# Nanobody variants against phosphoadenosine phosphosulfate reductase

Our target was bacterial phosphoadenosine phosphosulfate reductase: MSDMTLEKKIEATEAILLEVATSAAPGAVQVAWTGGKDSTVVLFIWRAVMAHGGRGSVRAINLDTGCKFTEIIAFRDRLAVEWDVDLTIARPNIVLKDYPLAVDPVSCCRELKVEPLQQAIRDQAATHLLTGIRRDEHPDRAGRKEFEVRTRPDHVMVNPILEWTEMDIWAFHSRFNLPFCELYERGYRSLGCQPCTTKPGEGAEERSGRDQAKERVMETLTSLGYF

The starting nanobody, numbered sequentially along its chain: EVQLVESGGGVVQPGGSLRLSCAASGFDIRYYDMYWYRQAAGIERELIASIKYSGSTNYVDSVKGRFTISRDNSENTMYLQMNSLRAEDTGLYYCASATVLATYYENGFSYWGQGTLVTVSS

Predicted starting complex, target first:
Amino acid sequence: MSDMTLEKKIEATEAILLEVATSAAPGAVQVAWTGGKDSTVVLFIWRAVMAHGGRGSVRAINLDTGCKFTEIIAFRDRLAVEWDVDLTIARPNIVLKDYPLAVDPVSCCRELKVEPLQQAIRDQAATHLLTGIRRDEHPDRAGRKEFEVRTRPDHVMVNPILEWTEMDIWAFHSRFNLPFCELYERGYRSLGCQPCTTKPGEGAEERSGRDQAKERVMETLTSLGYF
Amino acid sequence: EVQLVESGGGVVQPGGSLRLSCAASGFDIRYYDMYWYRQAAGIERELIASIKYSGSTNYVDSVKGRFTISRDNSENTMYLQMNSLRAEDTGLYYCASATVLATYYENGFSYWGQGTLVTVSS
């Protein structure tokens, strides 16, 4: 898999998404779309698959923790209109003014990300959630699978670009002239919540700009229901 | 590696029939739109029949009612049944496959066979 050309990776991704389109009702499939470079590639390919197989606006869930960069929110809103995305914005039920952001990473991410995601999946009656996760992003993703059965609520998490590298993502953006958030041009390589994201140094790992305490608990967050 | 290999071409008299095959390897044709193209000498290649992954078929007017495109997903093979052949059907027949992105975007990927020759002559 790691020796595959971008062309072969695109074919494999299309095959995964065509299988989803065949086995699930189109309205029951949601893209977990962060506005980041990776999930935007998934959204783009899913739009083509949906057009190919039938019709309808694609549906996406965006987790808006309330502490995202304004540039990501602006990008999300512009592209959702441009691409005719049926966007659900999942927000935490918590009053952020008094919330201790980034103090306890598991509790923070559970309350701001996992619980709102789970509620959005329930509210949308989603049977499949398409994600933009990649195996090369974090050591804890080494064991991830293309299809993962999840509970609370029951659904299938689908990871169609799991084998793509960061270079593959940017090559795809370049080949298809895809839009992306302006922060990537300003040295960000991975975008999380604003208090927890900084620019990586030159030559550093892609996610080195993320809050390292939260990165150390990634496997725990996945077990609680995050992607 | 993705490959498309055509077979079944040959020489046939007007009014005769031929069945072309396009065997695919390196991908599963179930998920792809598949195409037959024809190229006569000195003329640009023309699309003559298509079958979408959904099963929908389309034909150009000059072959409607005479040609039938089909696929057998278990054999990973597409077919073109050609009946009531005419001299103007003579040409090199190509199968092709397009990725989903190639269907909608100029920069998508497409695959082509080498072609199989059909000659309709008395």

Every structure here was computed, as was every verdict on binding drawn from it, and nothing was measured.

## CDR3 and the target's helices

Variant V100P behaved, in the prediction, as a weaker binder than the starting design, our template. In CDR3, V100 had nestled against the target's L18, A48, V49 and H52 while its backbone hydrogen-bonded to E14. Proline kept that packing but, having no amide hydrogen, lost the bond, which plausibly contributed. The binder's Y104 also lost its bonds to the target backbone.

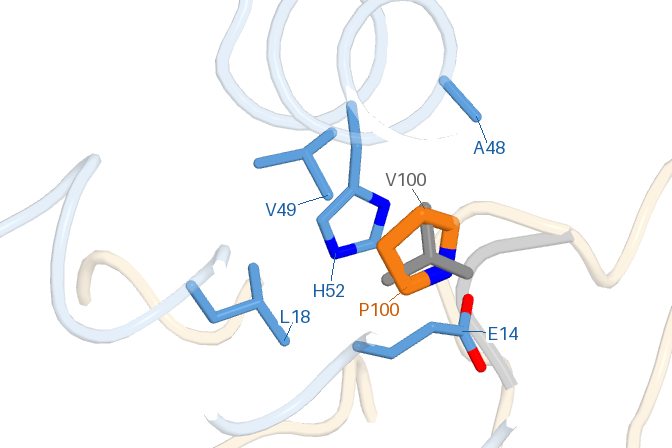
V100P near target E14, L18 and H52, with the old side chain gray, the new one orange and target residues blue. Only one of the repeated predictions is pictured each time, with dashes for its possible hydrogen bonds; only those that persist from model to model count as bonds in the text.

Consider Y31V/D33R/Y105K. Relative to the template, predicted affinity was lowered. In CDR1, Y31 had rested on target L18 and D33 had grazed H52, while Y105 in CDR3 lay against target F44 and F176. The variant had no reliable pose, so lost aromatic packing is only a guess at the cause.

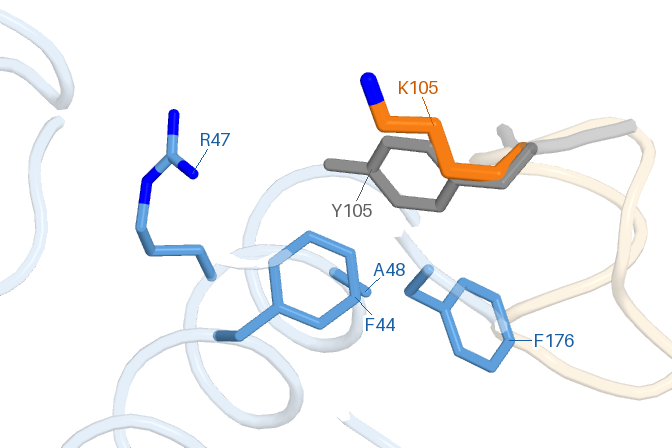
Y105K beside target F44, R47, A48 and F176.

Following T99F/V100P/F109P, the modelled complex was far less stable. T99 had skimmed target E11 and E14, and F109 had leaned on target E7, I10 and R175. The new contacts were uncertain, but two prolines and an added ring may have distorted CDR3.

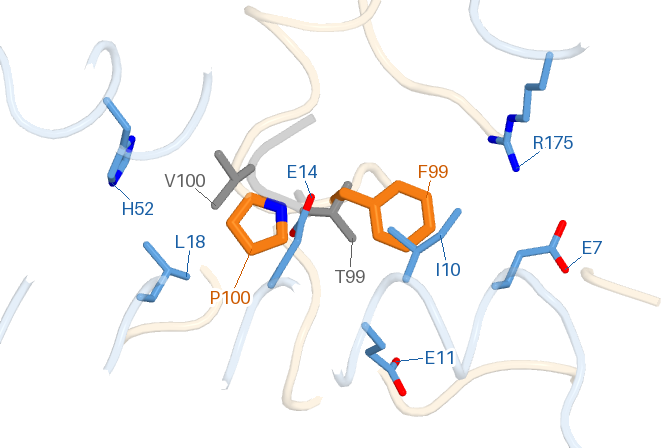
V100P and T99F near target E11, E14, L18 and H52.

Predicted affinity after T99K/V100Y/Y105I was sharply reduced. The binder could not be placed with confidence. Tyrosine may have been too large for valine's niche among target L18, A48 and V49, though either companion edit could also have mattered.

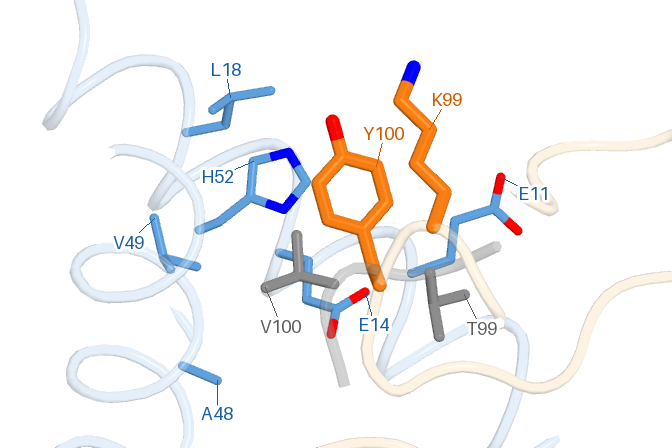
V100Y and T99K among target E14, L18, A48 and V49.

For K52T/A102K, predicted binding improved greatly, and this design became the template. Neither old residue had touched the target consistently. Now T52 in CDR2 met the target's H52, and the binder's Y31 and Y32 gained hydrogen bonds to target E19 and E11, respectively. K102 sat near the like charge of target R175, hardly an obvious benefit. Better seating of CDR1 may explain the gain, but we cannot credit either edit alone.

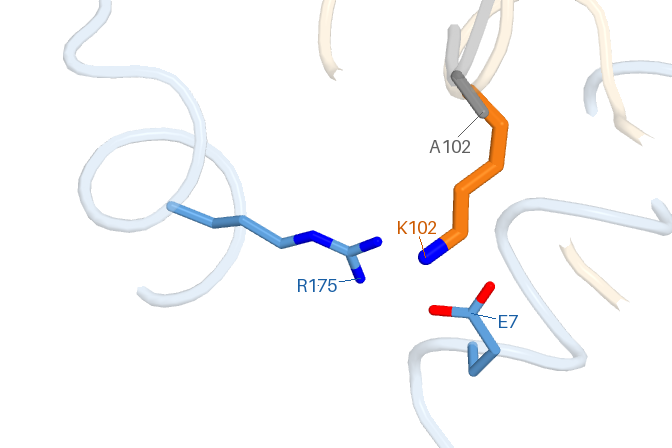
A102K with target E7 and R175.

## Around the target's E11

As for Y32K/Y111N, predicted binding suffered. Both tyrosines, one in CDR1 and one in CDR3, had hydrogen-bonded to target E11. K32 scarcely reached it, N111 made no lasting contact, and the binder's T99 and V100 lost their bonds to target E14. New bonds from Y105 to target F44 and R47 apparently did not compensate.

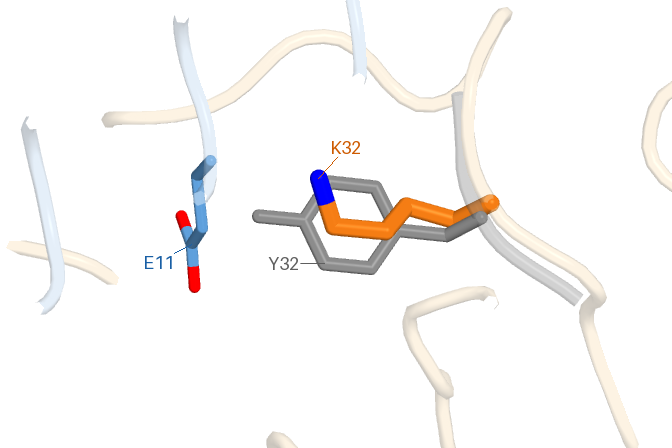
Y32K beside target E11.

Variant Y32R/Y111K behaved as a poorer binder in the model. R32 formed a salt bridge with target E11, but K111 found no steady partner. Complementary charge, it seems, could not replace the pair of tyrosines.

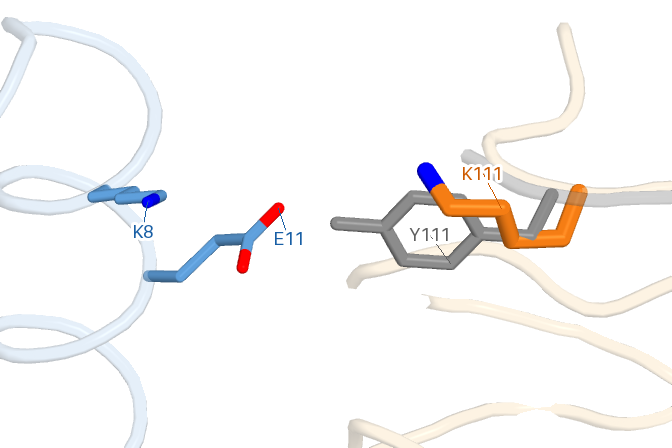
Y111K near target K8 and E11.

## The nonpolar patch under CDR3

Consider Y104M. Predicted affinity was raised, and the edit joined the template. Y104 had lain against target A48 and A51, whereas methionine settled against A48 and H52. A flexible nonpolar chain may have followed this helix surface better than a rigid ring.

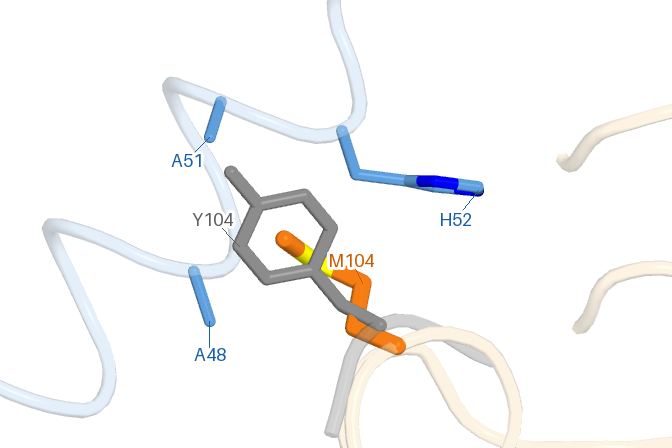
Y104M against target A48, A51 and H52.

Following L101Y, the computed complex was much less stable. Leucine had fitted against target F44, F172 and F176, with its backbone bonded to E14. Tyrosine gave no dependable pose. Since this edit stood alone, we can infer that the aromatic cluster had little room for a larger side chain with a polar tip.

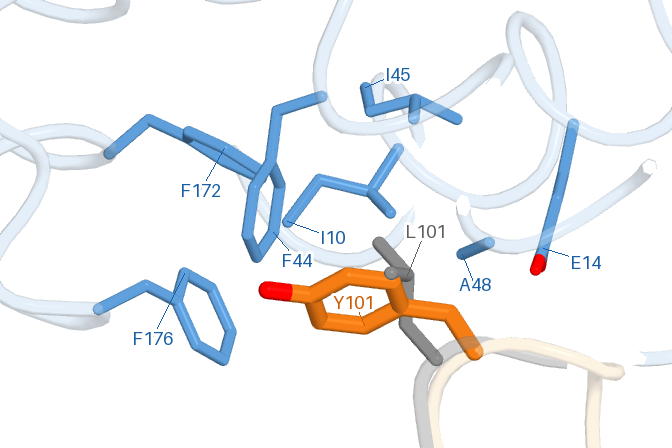
L101Y amid target E14, F44, F172 and F176.

## The flanking loops and the sides of CDR3

Predicted affinity after T52V/Y53N/S110N was improved, and all three edits were carried forward. In CDR2, V52 packed against target H52, which T52 by then only brushed, while N53 largely gave up tyrosine's contacts with target L18 and H52. In CDR3, S110 had grazed target E11, and N110 hydrogen-bonded to E7. The new packing and bond may have outweighed the lost ring.

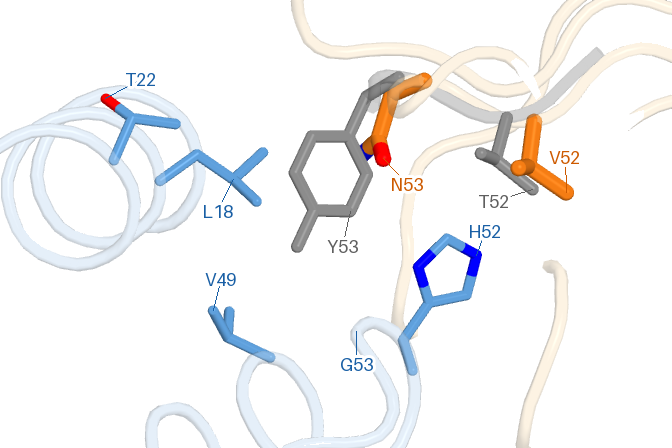
Y53N and T52V near target L18, V49 and H52.

With V52I/E106D/Y111L, predicted binding deteriorated relative to that template. I52 still met target H52. The shorter D106 kept the salt bridge to target R175 but no longer packed against F176, and L111 lost tyrosine's hydrogen bonds to target K8 and E11. Either loss could account for the decline.

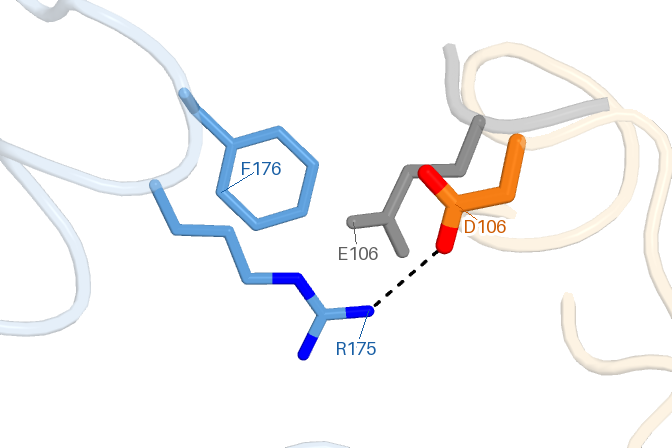
E106D beside target R175 and F176.

In the case of Y31D/Y32F/Y105N, predicted binding suffered badly. Y31 had stretched across target A15, L18 and E19, bonding to the last, and Y32 had bonded to E11. No trustworthy pose emerged, but chemistry suggests several costs: an acid near target E19, no hydroxyl for E11, and no ring for F44 and F176.

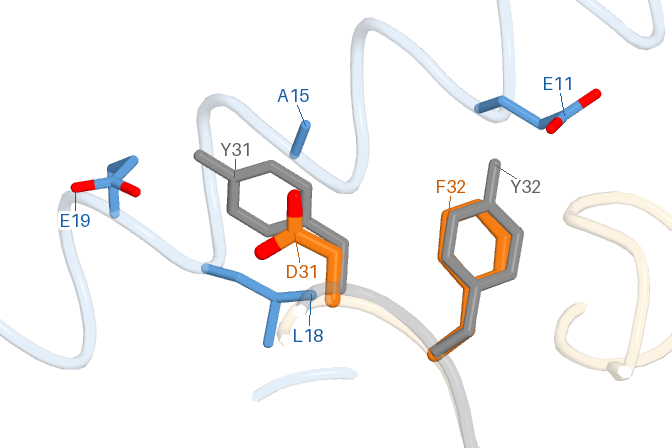
Y31D and Y32F, laid onto the earlier design's pose, with target E11, A15, L18 and E19.

Variant T99N/Y105I/Y111E was predicted to be a much weaker binder. N99 added a hydrogen bond to target E14, and I105 still touched F44 and F176. E111, however, lost tyrosine's bonds to target K8 and E11, perhaps repelled by the latter. Elsewhere, the salt bridge that the template's K102 made with target E7 disappeared.

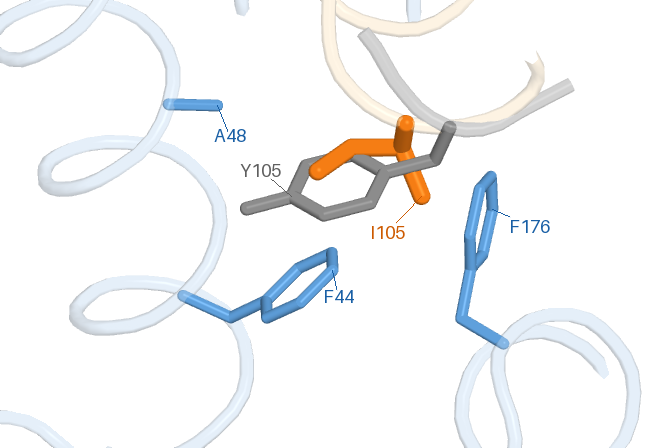
Y105I against target F44, A48 and F176.

Now consider Y31R/T99L/Y111K. Predicted affinity fell steeply, and the binder shifted on the target. R31 stayed against target A15 and L18 but lost the bond to E19, despite its opposite charge. L99 touched target E11 as well as E14, and K111 again went unpartnered. Every design that replaced Y111 fared worse, although none changed it alone.

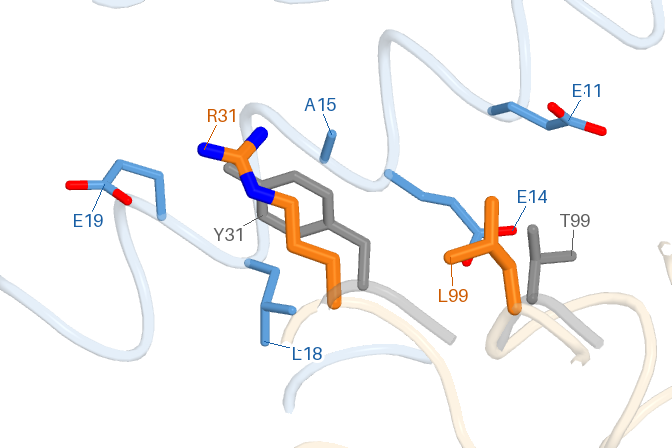
Y31R and T99L along target E11, E14, A15, L18 and E19.

## Beside the target's R175 and F176

Following K102I/Y105F/N110D, the modelled complex was far less stable. F105 kept the contacts with target F44 and F176 and added A48, so suspicion falls on the charges. I102 gave up the salt bridge to target E7, and D110 traded a hydrogen bond to E7 for a place near the like charge of target E11.

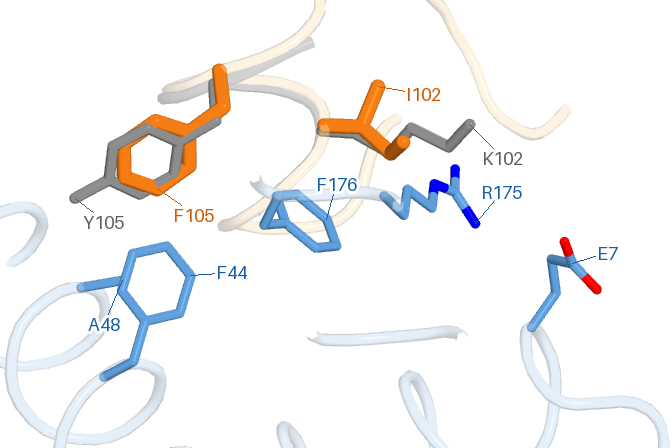
Y105F and K102I with target E7, F44, R175 and F176.

Predicted affinity after Y105Q was reduced. Glutamine still reached target F176 but lost F44, and the binder's neighbouring contacts rearranged. This single edit suggests that a ring spanning both phenylalanines served better than a slender polar chain.

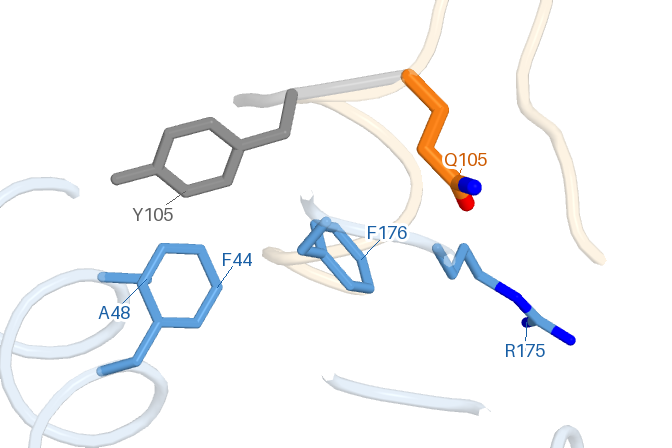
Y105Q near target F44, A48, R175 and F176.

## The interface as a whole

The best design overall was K52V/Y53N/A102K/Y104M/S110N relative to the start. It was predicted to bind far better, with a confidently modelled interface.

Its sequence: EVQLVESGGGVVQPGGSLRLSCAASGFDIRYYDMYWYRQAAGIERELIASIVNSGSTNYVDSVKGRFTISRDNSENTMYLQMNSLRAEDTGLYYCASATVLKTMYENGFNYWGQGTLVTVSS

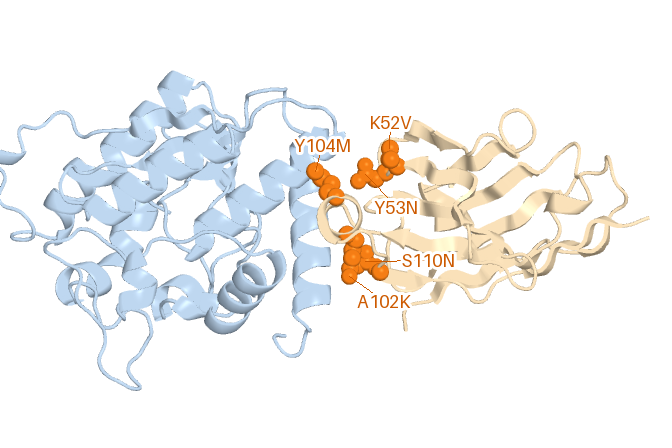
The whole final complex, with the target pale blue, the binder pale orange and side chains that differ from the start as orange spheres.

So what does this target want? The predictions favored a nonpolar CDR3 centre: valine at 100 and leucine at 101, both bonding through the backbone to target E14, methionine at 104 against target A48 and H52, and an aromatic ring at 105 across target F44 and F176.

Around that centre, they favored tyrosines at 31, 32 and 111 bonding to target E19 and E11, lysine at 102 and asparagine at 110 facing target E7, glutamate at 106 for target R175, and valine at 52 against the target's H52. These preferences are less certain, because they came from combined edits.

The predictions argued against proline at binder position 100, tyrosine at 101 and glutamine at 105. More tentatively, they also disfavored placing acids beside the target's glutamate-rich helix, or trading the hydrogen-bonding tyrosines for positive charges.